Q: The target is UDP-2,4-diacetamido-2,4,6-trideoxy-beta-L-altropyranose hydrolase from Alteromonadaceae.

Its sequence is: MHRVLFRVDGNSQIGLGHLMRCLALAQHLQAEDIEVTFIISQTSLPFCQKRHDWVGKVQVIPEMPILAEIAWLKQRTDFSQANWIVLDGYQFTERYRRLLKDNTEHMALFDDNNDSGPLYADLVINGAGNAQDLGYQYSAPEARLCVGQRYRVLRREFLFQSQQPWQSRKDLVVTLGGSDPLDLTLGILSALQKHRARMPIRVITGAAYPHLTSLRQFVSQTNLLVQHLHDCQQMADVFSRARLVISAAGGSQYELQACATPSVLLVVADNQQNATEQARVQGWCETHDGRELDCGKLAEQVMQLWKNDARLQTMHKHAAQSADTQGAERVVTAMLEELRPGVSFA

The starting minibinder is: MKEGGRRYELKKGRRQIYVYVYLEEDKYSINFEMSKKAIKYDKKIYKELKELKKLEFNSLEEALKALEKVIEIARKRGYKIKEREFI

Folding the sequences together gives this model.
């Protein structure tokens, strides 16, 4: 029986992206009857406990100087018996990675930018569209590279959902990321109200959304057909029922694409530009600069797009045709192949 | 066992079903994930789970009783059933 241990954190300060992509990989590992354990900080524990779809055992590592973690980990049976240690987080420096690798059979690393020096990993995971150009041949010359969009890991809910018939898709969804850092949600809803939007609307806010009181007031007073979903755990269901989604252009774009959902993507950070341009070229979304957004103009464009059934159907078909939901399976296959050299699962 | 819920893993080869019973705002709900293979070949289970997903229950016992029919159908269809630890 193979065993995989994850060292990762996720909380309101660092966000949940690292934790959620590790969960996505863990779900696929458990599906192969691989035992999974997470080593997490105390502050990460509530977010693990909240996930209905959580898999794997959870052990809390005490707060300590980061390099002292190696000695603590070595005392864990789950660490000593692990075939793979999966590491994800910016706090895990070059020195940490070197010490960890010296004490483990195989180390996999989720990486984003290739900007922290030698990686010491046996396998590197980066699902960004530009990952092949980041220079991993220099920082991880002996690693197996799981890099590029075909290695984007998605949680089980996005792989297992059944695409809804186009004609059954009725909702406009507004989701601007976990915290909505540019504070666009209320502006967009207000603009839709001014344009007399009549379709059902779902507005999604993450656990870190800072304007709940104002949003709830708006929802209670508006004549929009709007439902507010806070900290939603069924995003694949929401996206697969949507006719159109207005979304921040973060990791959610791959989830939207997997659900075959026509989208308006708003760039809210500089690091989103390349992936968002690639999505635009694939023809399943329209894109805007969320950092200089005129919400009135956006609402007008959304209302026009909403009425254009032929264009929305084309975007829907392009999303379905371009989606690649096998990234986690490919990573799992690569991990298993490294344990049994000379056996190919391709 | 905690009152927080239950997690079930139902597997028959590539047919995979994950069922979650969870407490939210004093009511129990059922959610599920079903692989494309499971949906294709076991549409009755899929339909039953979709109907259960619409419901809320006043107790864990009521939710588990409602789920019982689906579990038995899956068992008869050769699924191996595991209850997974809830953290």
């Amino acid at each position: 029986m193979h065993r995989v241990l994850f060292r990762v954190d996720g909380n309101s300060q660092i966000g949940l992206g690292h934790l959620m992509r590790c969960l996505a990989l863990a779900q696929h590992l458990q599906a192969e009857d691989i035992e999974v354990t997470f080593i997490i900080s105390q502050t990460s524990l509530p977010f693990c406990q909240k996930r209905h779809d959580w898999v794997g055992k959870v052990q809390v590592i005490p707060e300590m100087p980061i390099l002292a973690e190696i000695a603590w980990l070595k005392q864990r049976t789950d660490f000593s018996q692990a075939n793979w240690i999966v590491l994800d987080g910016y706090q895990f420096t070059e020195r940490y990675r070197r010490l960890l690798k010296d004490n483990t059979e195989h180390m996999a690393l989720f990486d984003d930018n290739n900007d922290s020096g030698p990686l010491y990993a046996d396998l590197v995971i980066n699902g960004a569209g530009n990952a092949q150009d980041l220079g991993y041949q220099y920082s991880a010359p002996e690693a197996r590279l799981c890099v590029g969009q075909r290695y984007r890991v998605l949680r089980r809910e996005f792989l297992f959902q059944s695409q809804q018939p186009w004609q059954s898709r009725k909702d406009l969804v507004v989701t601007l990321g976990g915290s909505d850092p540019l504070d666009l949600t209320l502006g967009i809803l207000s603009a839709l109200q001014k344009h007399r939007a009549r379709m059902p609307i779902r507005v999604i806010t993450g656990a870190a959304y800072p304007h709940l009181t104002s949003l709830r007031q708006f929802v209670s007073q508006t004549n929009l057909l709007v439902q507010h979903l806070h900290d939603c755990q069924q995003m694949a269901d929401v996206f697969s029922r949507a006719r159109l989604v207005i979304s921040a252009a973060g990791g959610s774009q791959y989830e939207l694409q997997a659900c075959a959902t026509p989208s308006v993507l708003l760039v809210v950070a500089d690091n989103q530009q390349n992936a968002t341009e690639q999505a635009r070229v694939q023809g399943w979304c329209e894109t805007h600069d969320g950092r200089e957004l005129d919400c009135g103009k956006l609402a007008e464009q959304v209302m026009q797009l909403w009425k254009n059934d032929a264009r929305l159907q084309t975007m829907h078909k392009h999303a379905a045709q371009s989606a690649d939901t096998q990234g986690a399976e490919r990573v799992v296959t690569a991990m298993l192949e490294e344990l049994r050299p000379g056996v190919s699962f391709a | 066992m905690k009152e927080g819920g239950r997690r079930y893993e139902l597997k028959k080869g590539r047919r995979q079903i994950y069922v979650y019973v969870y407490l939210e705002e004093d009511k129990y709900s059922i959610n599920f994930e079903m692989s494309k293979k499971a949906i294709k070949y076991d549409k009755k289970i899929y339909k039953e789970l979709k109907e259960l997903k619409k419901l809320e229950f006043n107790s864990l016992e009521e939710a588990l009783k409602a789920l019982e029919k689906v579990i038995e159908i899956a068992r008869k269809r050769g699924y191996k059933i595991k209850e997974r630890e809830f953290i």

A: Every structure and binding outcome here is computed, not measured.

Q: The first trial makes I39R and I73K in the binder's helices, where neither isoleucine steadily touches the target. What happens?

A: The pair is predicted to improve binding and becomes the baseline. Binder Arg39 hydrogen-bonds to the backbone of target Phe160, while binder Lys73 finds no partner. The arginine's reach may help, though neither mutation is tested alone.

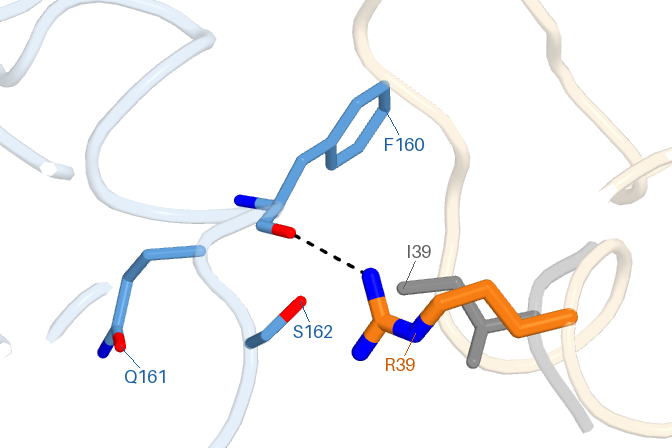
I39R beside target Phe160, Gln161 and Ser162, with the old side chain gray, the new one orange and target residues blue. Dashes in these pictures mark polar contacts in a single prediction; the discussion ignores those that don't recur across predictions.

Q: On the binder's second strand, Tyr18 rests against target Arg156 and Phe160, and Tyr22 against target His52. What about Y18L with Y22H?

A: They are predicted to impair binding severely, so the baseline stays. The binder cannot be placed reliably, perhaps because the smaller side chains cover less of the target.

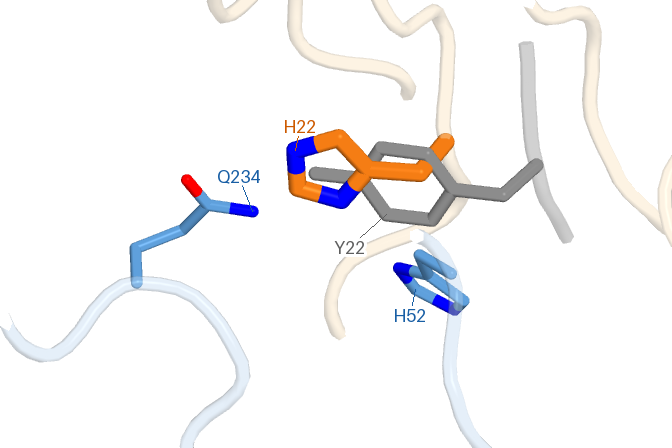
Y22H with target His52 and Gln234.

Q: Binder Gln16 and Ser35 both touch target Phe160. How do Q16I and S35Y fare?

A: This trial is predicted to impair binding. Both new residues reach target Ala31, but binder positions 16 and 18 lose target Phe160. The bulky Tyr35 touches that ring and may crowd out its neighbours.

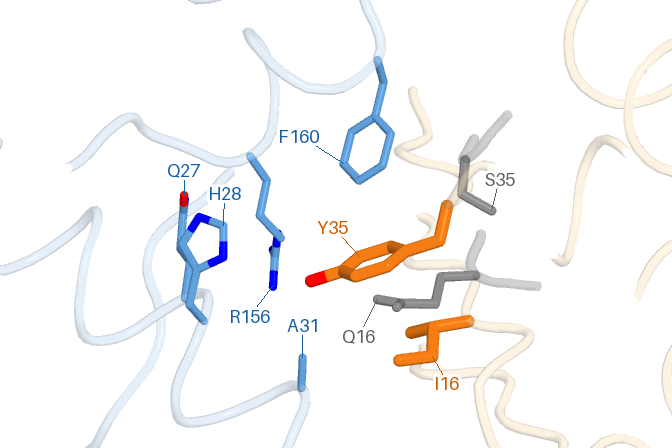
S35Y and Q16I around target Ala31, Arg156 and Phe160.

Q: Binder Lys11 bonds to the backbone of target Ala31 and forms a salt bridge with target Asp33. What if K11W accompanies Y22N, beside target His52?

A: Binding is predicted to be greatly impaired. Binder Asn22 still touches the histidine, but Trp11 has no steady contact. Losing the lysine's charge and backbone bond is a plausible cause.

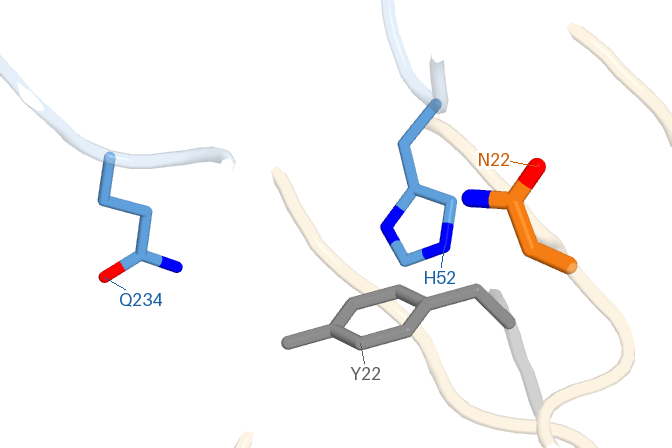
Y22N near target His52 and Gln234.

Q: Y18Q replaces the ring lying against target Arg156 and Phe160, and R84E changes a loop residue grazing target Gln30. The result?

A: Together they are predicted to impair binding. Binder Gln18 keeps only target Arg156, binder Glu84 has no steady partner, and binder Ile87 leaves target Cys48 and Trp54. Reduced nonpolar contact may explain it.

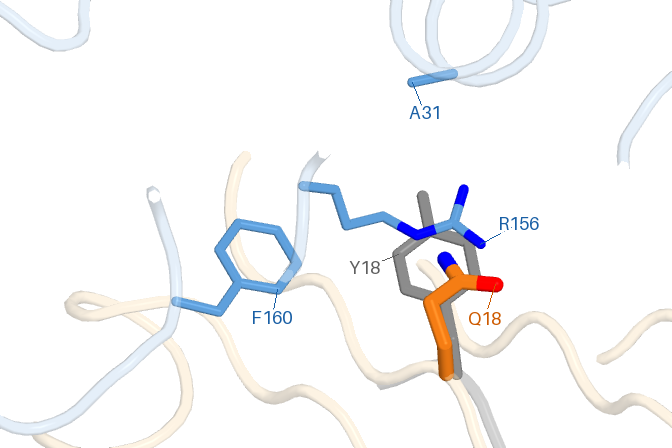
Y18Q with target Ala31, Arg156 and Phe160.

Q: Binder Glu9 hydrogen-bonds to target Gln30, and binder Phe86 leans on target His52. What do E9Q and F86L do?

A: They are predicted to improve binding, and both join the baseline. Binder Gln9 only brushes target Gln30 and Ala31, binder Leu86 loses steady contact, and binder Arg39 gains target Ser162. These contacts hardly explain the gain, though removing a negative charge near target Asp33 might.

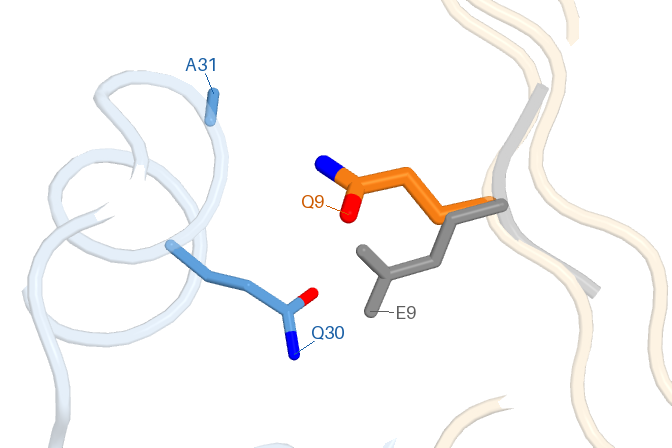
E9Q beside target Gln30 and Ala31.

Q: Q9D changes that lightly touching glutamine, while R14Y replaces a loop arginine paired with target Glu329. How does that go?

A: The mutations are predicted to impair binding sharply. Binder Asp9 grazes target Gln30, the salt bridge disappears, and binder Arg7 loses backbone bonds to target Arg51 and His52 and its packing against target Trp54. Both mutations make the binder more negative, which may suit the nearby acidic residues poorly.

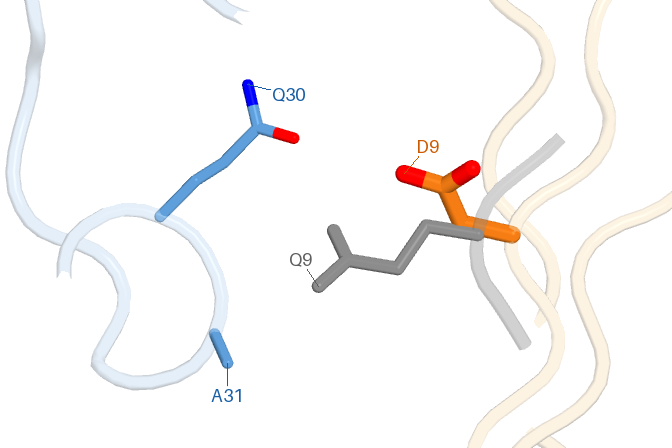
Q9D beside target Gln30 and Ala31.

Q: What about Y18D and S35V, at two positions touching target Phe160?

A: Predicted binding is badly impaired, with no dependable placement. Aspartate could in principle pair with target Arg156, but it is probably too short and polar to replace an aromatic ring.

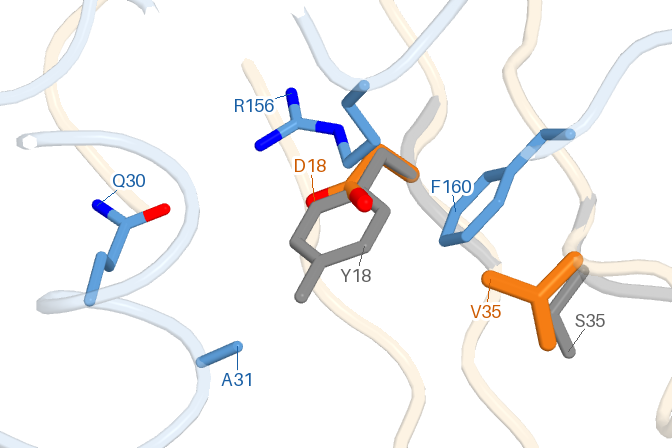
Y18D and S35V laid onto the earlier design's pose, near target Arg156 and Phe160.

Q: And Q16L with Y18L, replacing two contacts to target Phe160 with leucines?

A: This pair is also predicted to impair binding heavily, and no reliable complex emerges. Hydrophobicity alone seems insufficient at this patch.

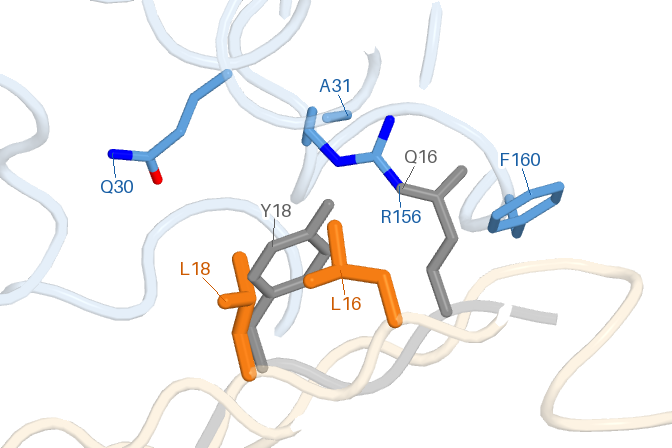
Y18L and Q16L with target Ala31, Arg156 and Phe160.

Q: Binder Tyr20 lies against target His52 and Asp53. What follows from Y20R, along with S35A beside target Phe160?

A: The trial is predicted to impair binding greatly. Yet both positions keep their partners, and binder Arg20 adds a bond to the backbone of target His52. The contacts do not explain this result.

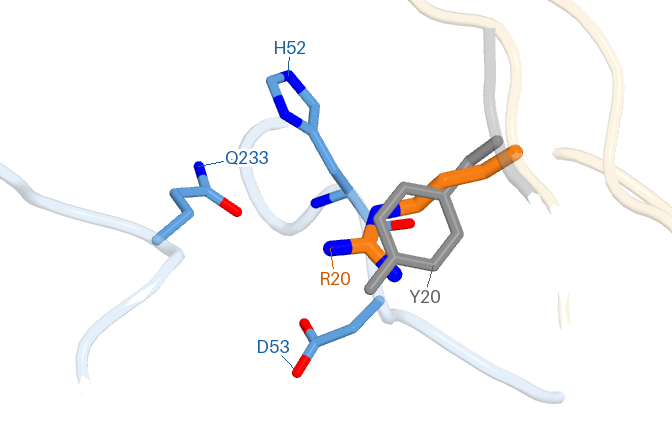
Y20R with target His52, Asp53 and Gln233.

Q: Binder Lys53 hydrogen-bonds to target Gln234 and pairs with target Asp237. How does K53N fare with Y18E, facing target Arg156 and Phe160?

A: They are predicted to impair binding severely, leaving the binder's position uncertain. Giving up both an aromatic contact and a salt bridge is the likely cost.

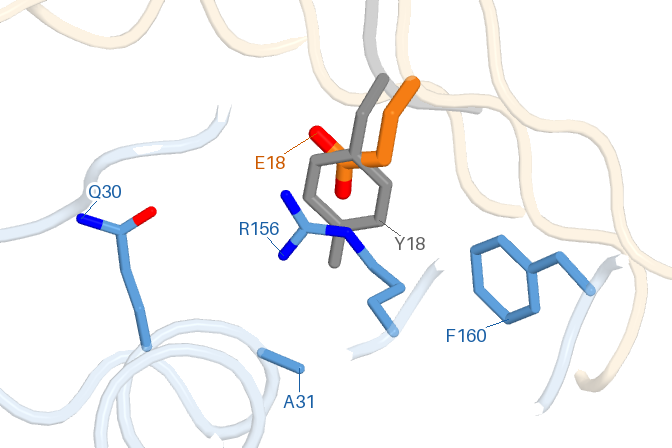
Y18E near target Arg156 and Phe160.

Q: Binder Glu33 sits near target Asp53, touches target Glu157 and Phe160, and forms a salt bridge with target Arg156. What about E33D, plus Q16I beside that phenylalanine?

A: Binding is predicted to be strongly impaired. Both positions keep their packing, but the bridge to target Arg156 goes, as does binder Lys11's bridge to target Asp33. The shorter acid may not reach far enough.

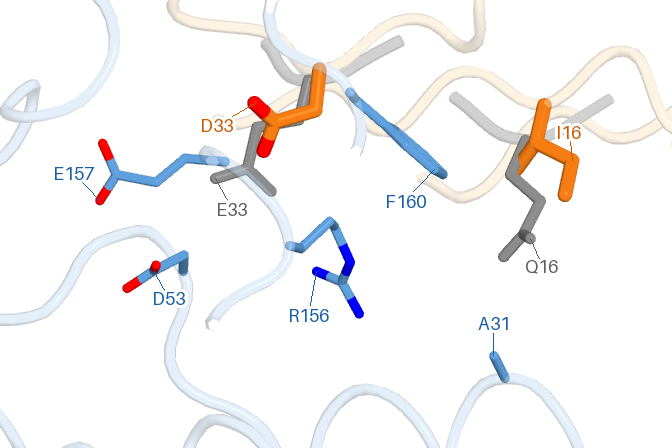
E33D and Q16I among target Asp53, Arg156, Glu157 and Phe160.

Q: N31Q and S35M lengthen residues touching target Gln234 and Phe160, respectively. What happens?

A: They are predicted to impair binding substantially. Both contacts persist and binder Met35 adds target Arg156, but the binder shifts, and its Arg7 and Lys11 lose backbone bonds. The extra bulk may push it out of register.

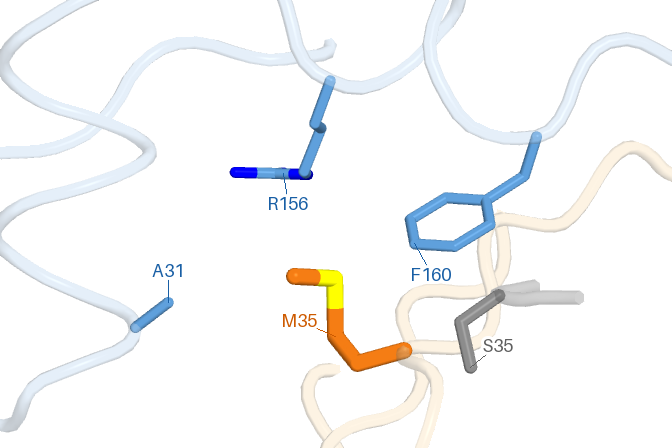
S35M with target Ala31, Arg156 and Phe160.

Q: Y18W enlarges the ring against target Arg156 and Phe160, while E33G removes the acid paired with that arginine. The outcome?

A: This is predicted to impair binding drastically, with no trustworthy pose. The missing salt bridge, a floppier strand or the larger ring could each be responsible.

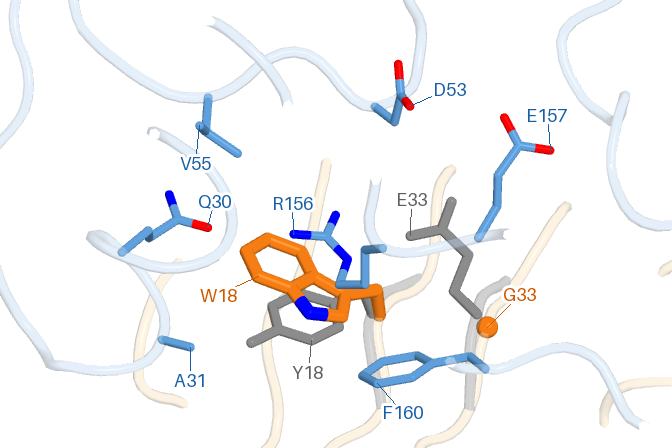
Y18W and E33G laid onto the earlier design's pose, near target Asp53, Arg156 and Phe160.

Q: Y20S shrinks the residue against target His52 and Asp53, and K76E changes a helix position without steady target contact. How do they fare?

A: They are predicted to improve binding and are carried into the baseline. Binder Ser20 just skims target His52, and binder Glu76 stays unengaged. Elsewhere, binder Lys36 meets target Phe160, binder Arg39 hydrogen-bonds to target Ser162, and binder Glu85 touches target Lys57. A smaller side chain may let the binder settle differently, though its effect is not isolated.

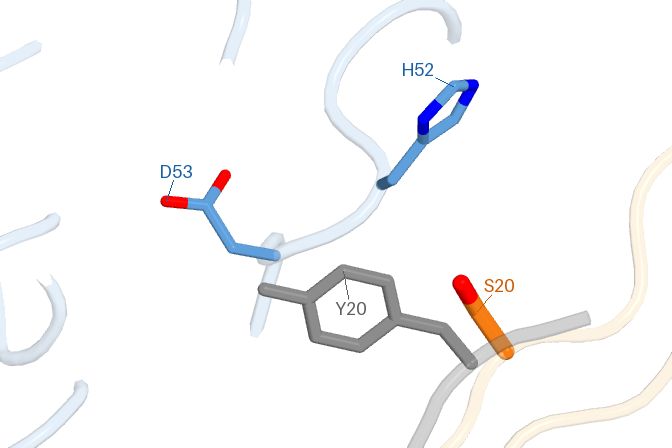
Y20S beside target His52 and Asp53.

Q: K11Y replaces the lysine bonded to target Ala31 and Asp33, and R84I the arginine against target Gln30. What then?

A: Predicted binding is greatly impaired. Binder Tyr11 has no steady partner, binder Ile84 only brushes target Gln30 and Trp54, and the contacts just gained disappear. As with tryptophan, a ring seems a poor substitute for this lysine.

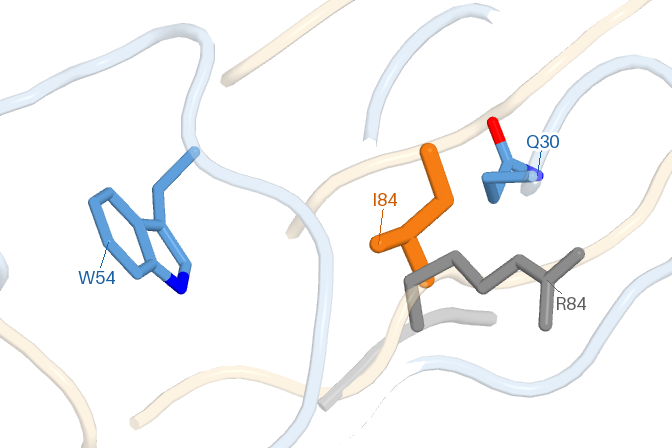
R84I with target Gln30 and Trp54.

Q: Binder Arg39 bonds to target Phe160 and Ser162, and binder Ile87 nestles among target Cys48, Gln49, Trp54 and Val58. What about R39V and I87H?

A: The pair is predicted to impair binding. Binder Val39 loses contact, and His87 only grazes target Leu45, Gln49 and Val58. Valine's side chain cannot hydrogen-bond, and histidine probably fits the largely nonpolar patch less well.

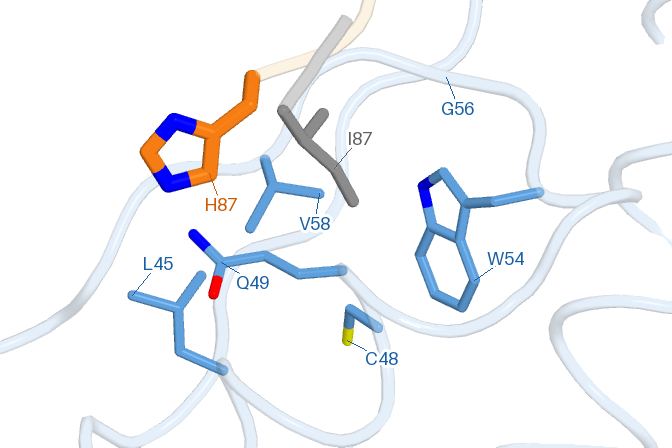
I87H among target Cys48, Gln49, Trp54 and Val58.

Q: Which design is best overall?

A: The one carrying E9Q, Y20S, I39R, I73K, K76E and F86L. Together these are predicted to improve binding greatly over the start, and the interface is modelled with confidence.

Its sequence is: MKEGGRRYQLKKGRRQIYVSVYLEEDKYSINFEMSKKARKYDKKIYKELKELKKLEFNSLEEALKALEKVIEKARERGYKIKERELI

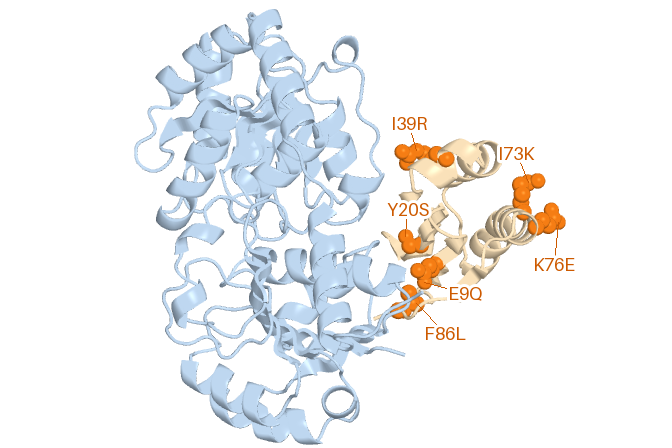
The final complex, with the target pale blue, the binder pale orange and side chains that differ from the start as orange spheres.

Q: What does this target want from a binder?

A: Because mutations come in pairs, individual preferences are inferred. Around target Arg156 and Phe160, the predictions favor binder Tyr18 for its ring, Glu33 for its long acidic side chain, Gln16 and a small Ser35, with Arg39 reaching the nearby target backbone. They also favor binder Lys11 against target Ala31 and Asp33, binder Arg7 bonding to the backbone of target Arg51 and Trp54, and a nonpolar binder Ile87 beside target Trp54 and Val58.

On the binder, they lean toward a neutral residue at position 9 and a small one at 20. They disfavor replacing Tyr18, adding bulk at 35, shortening Glu33 or trading Lys11 for an aromatic ring.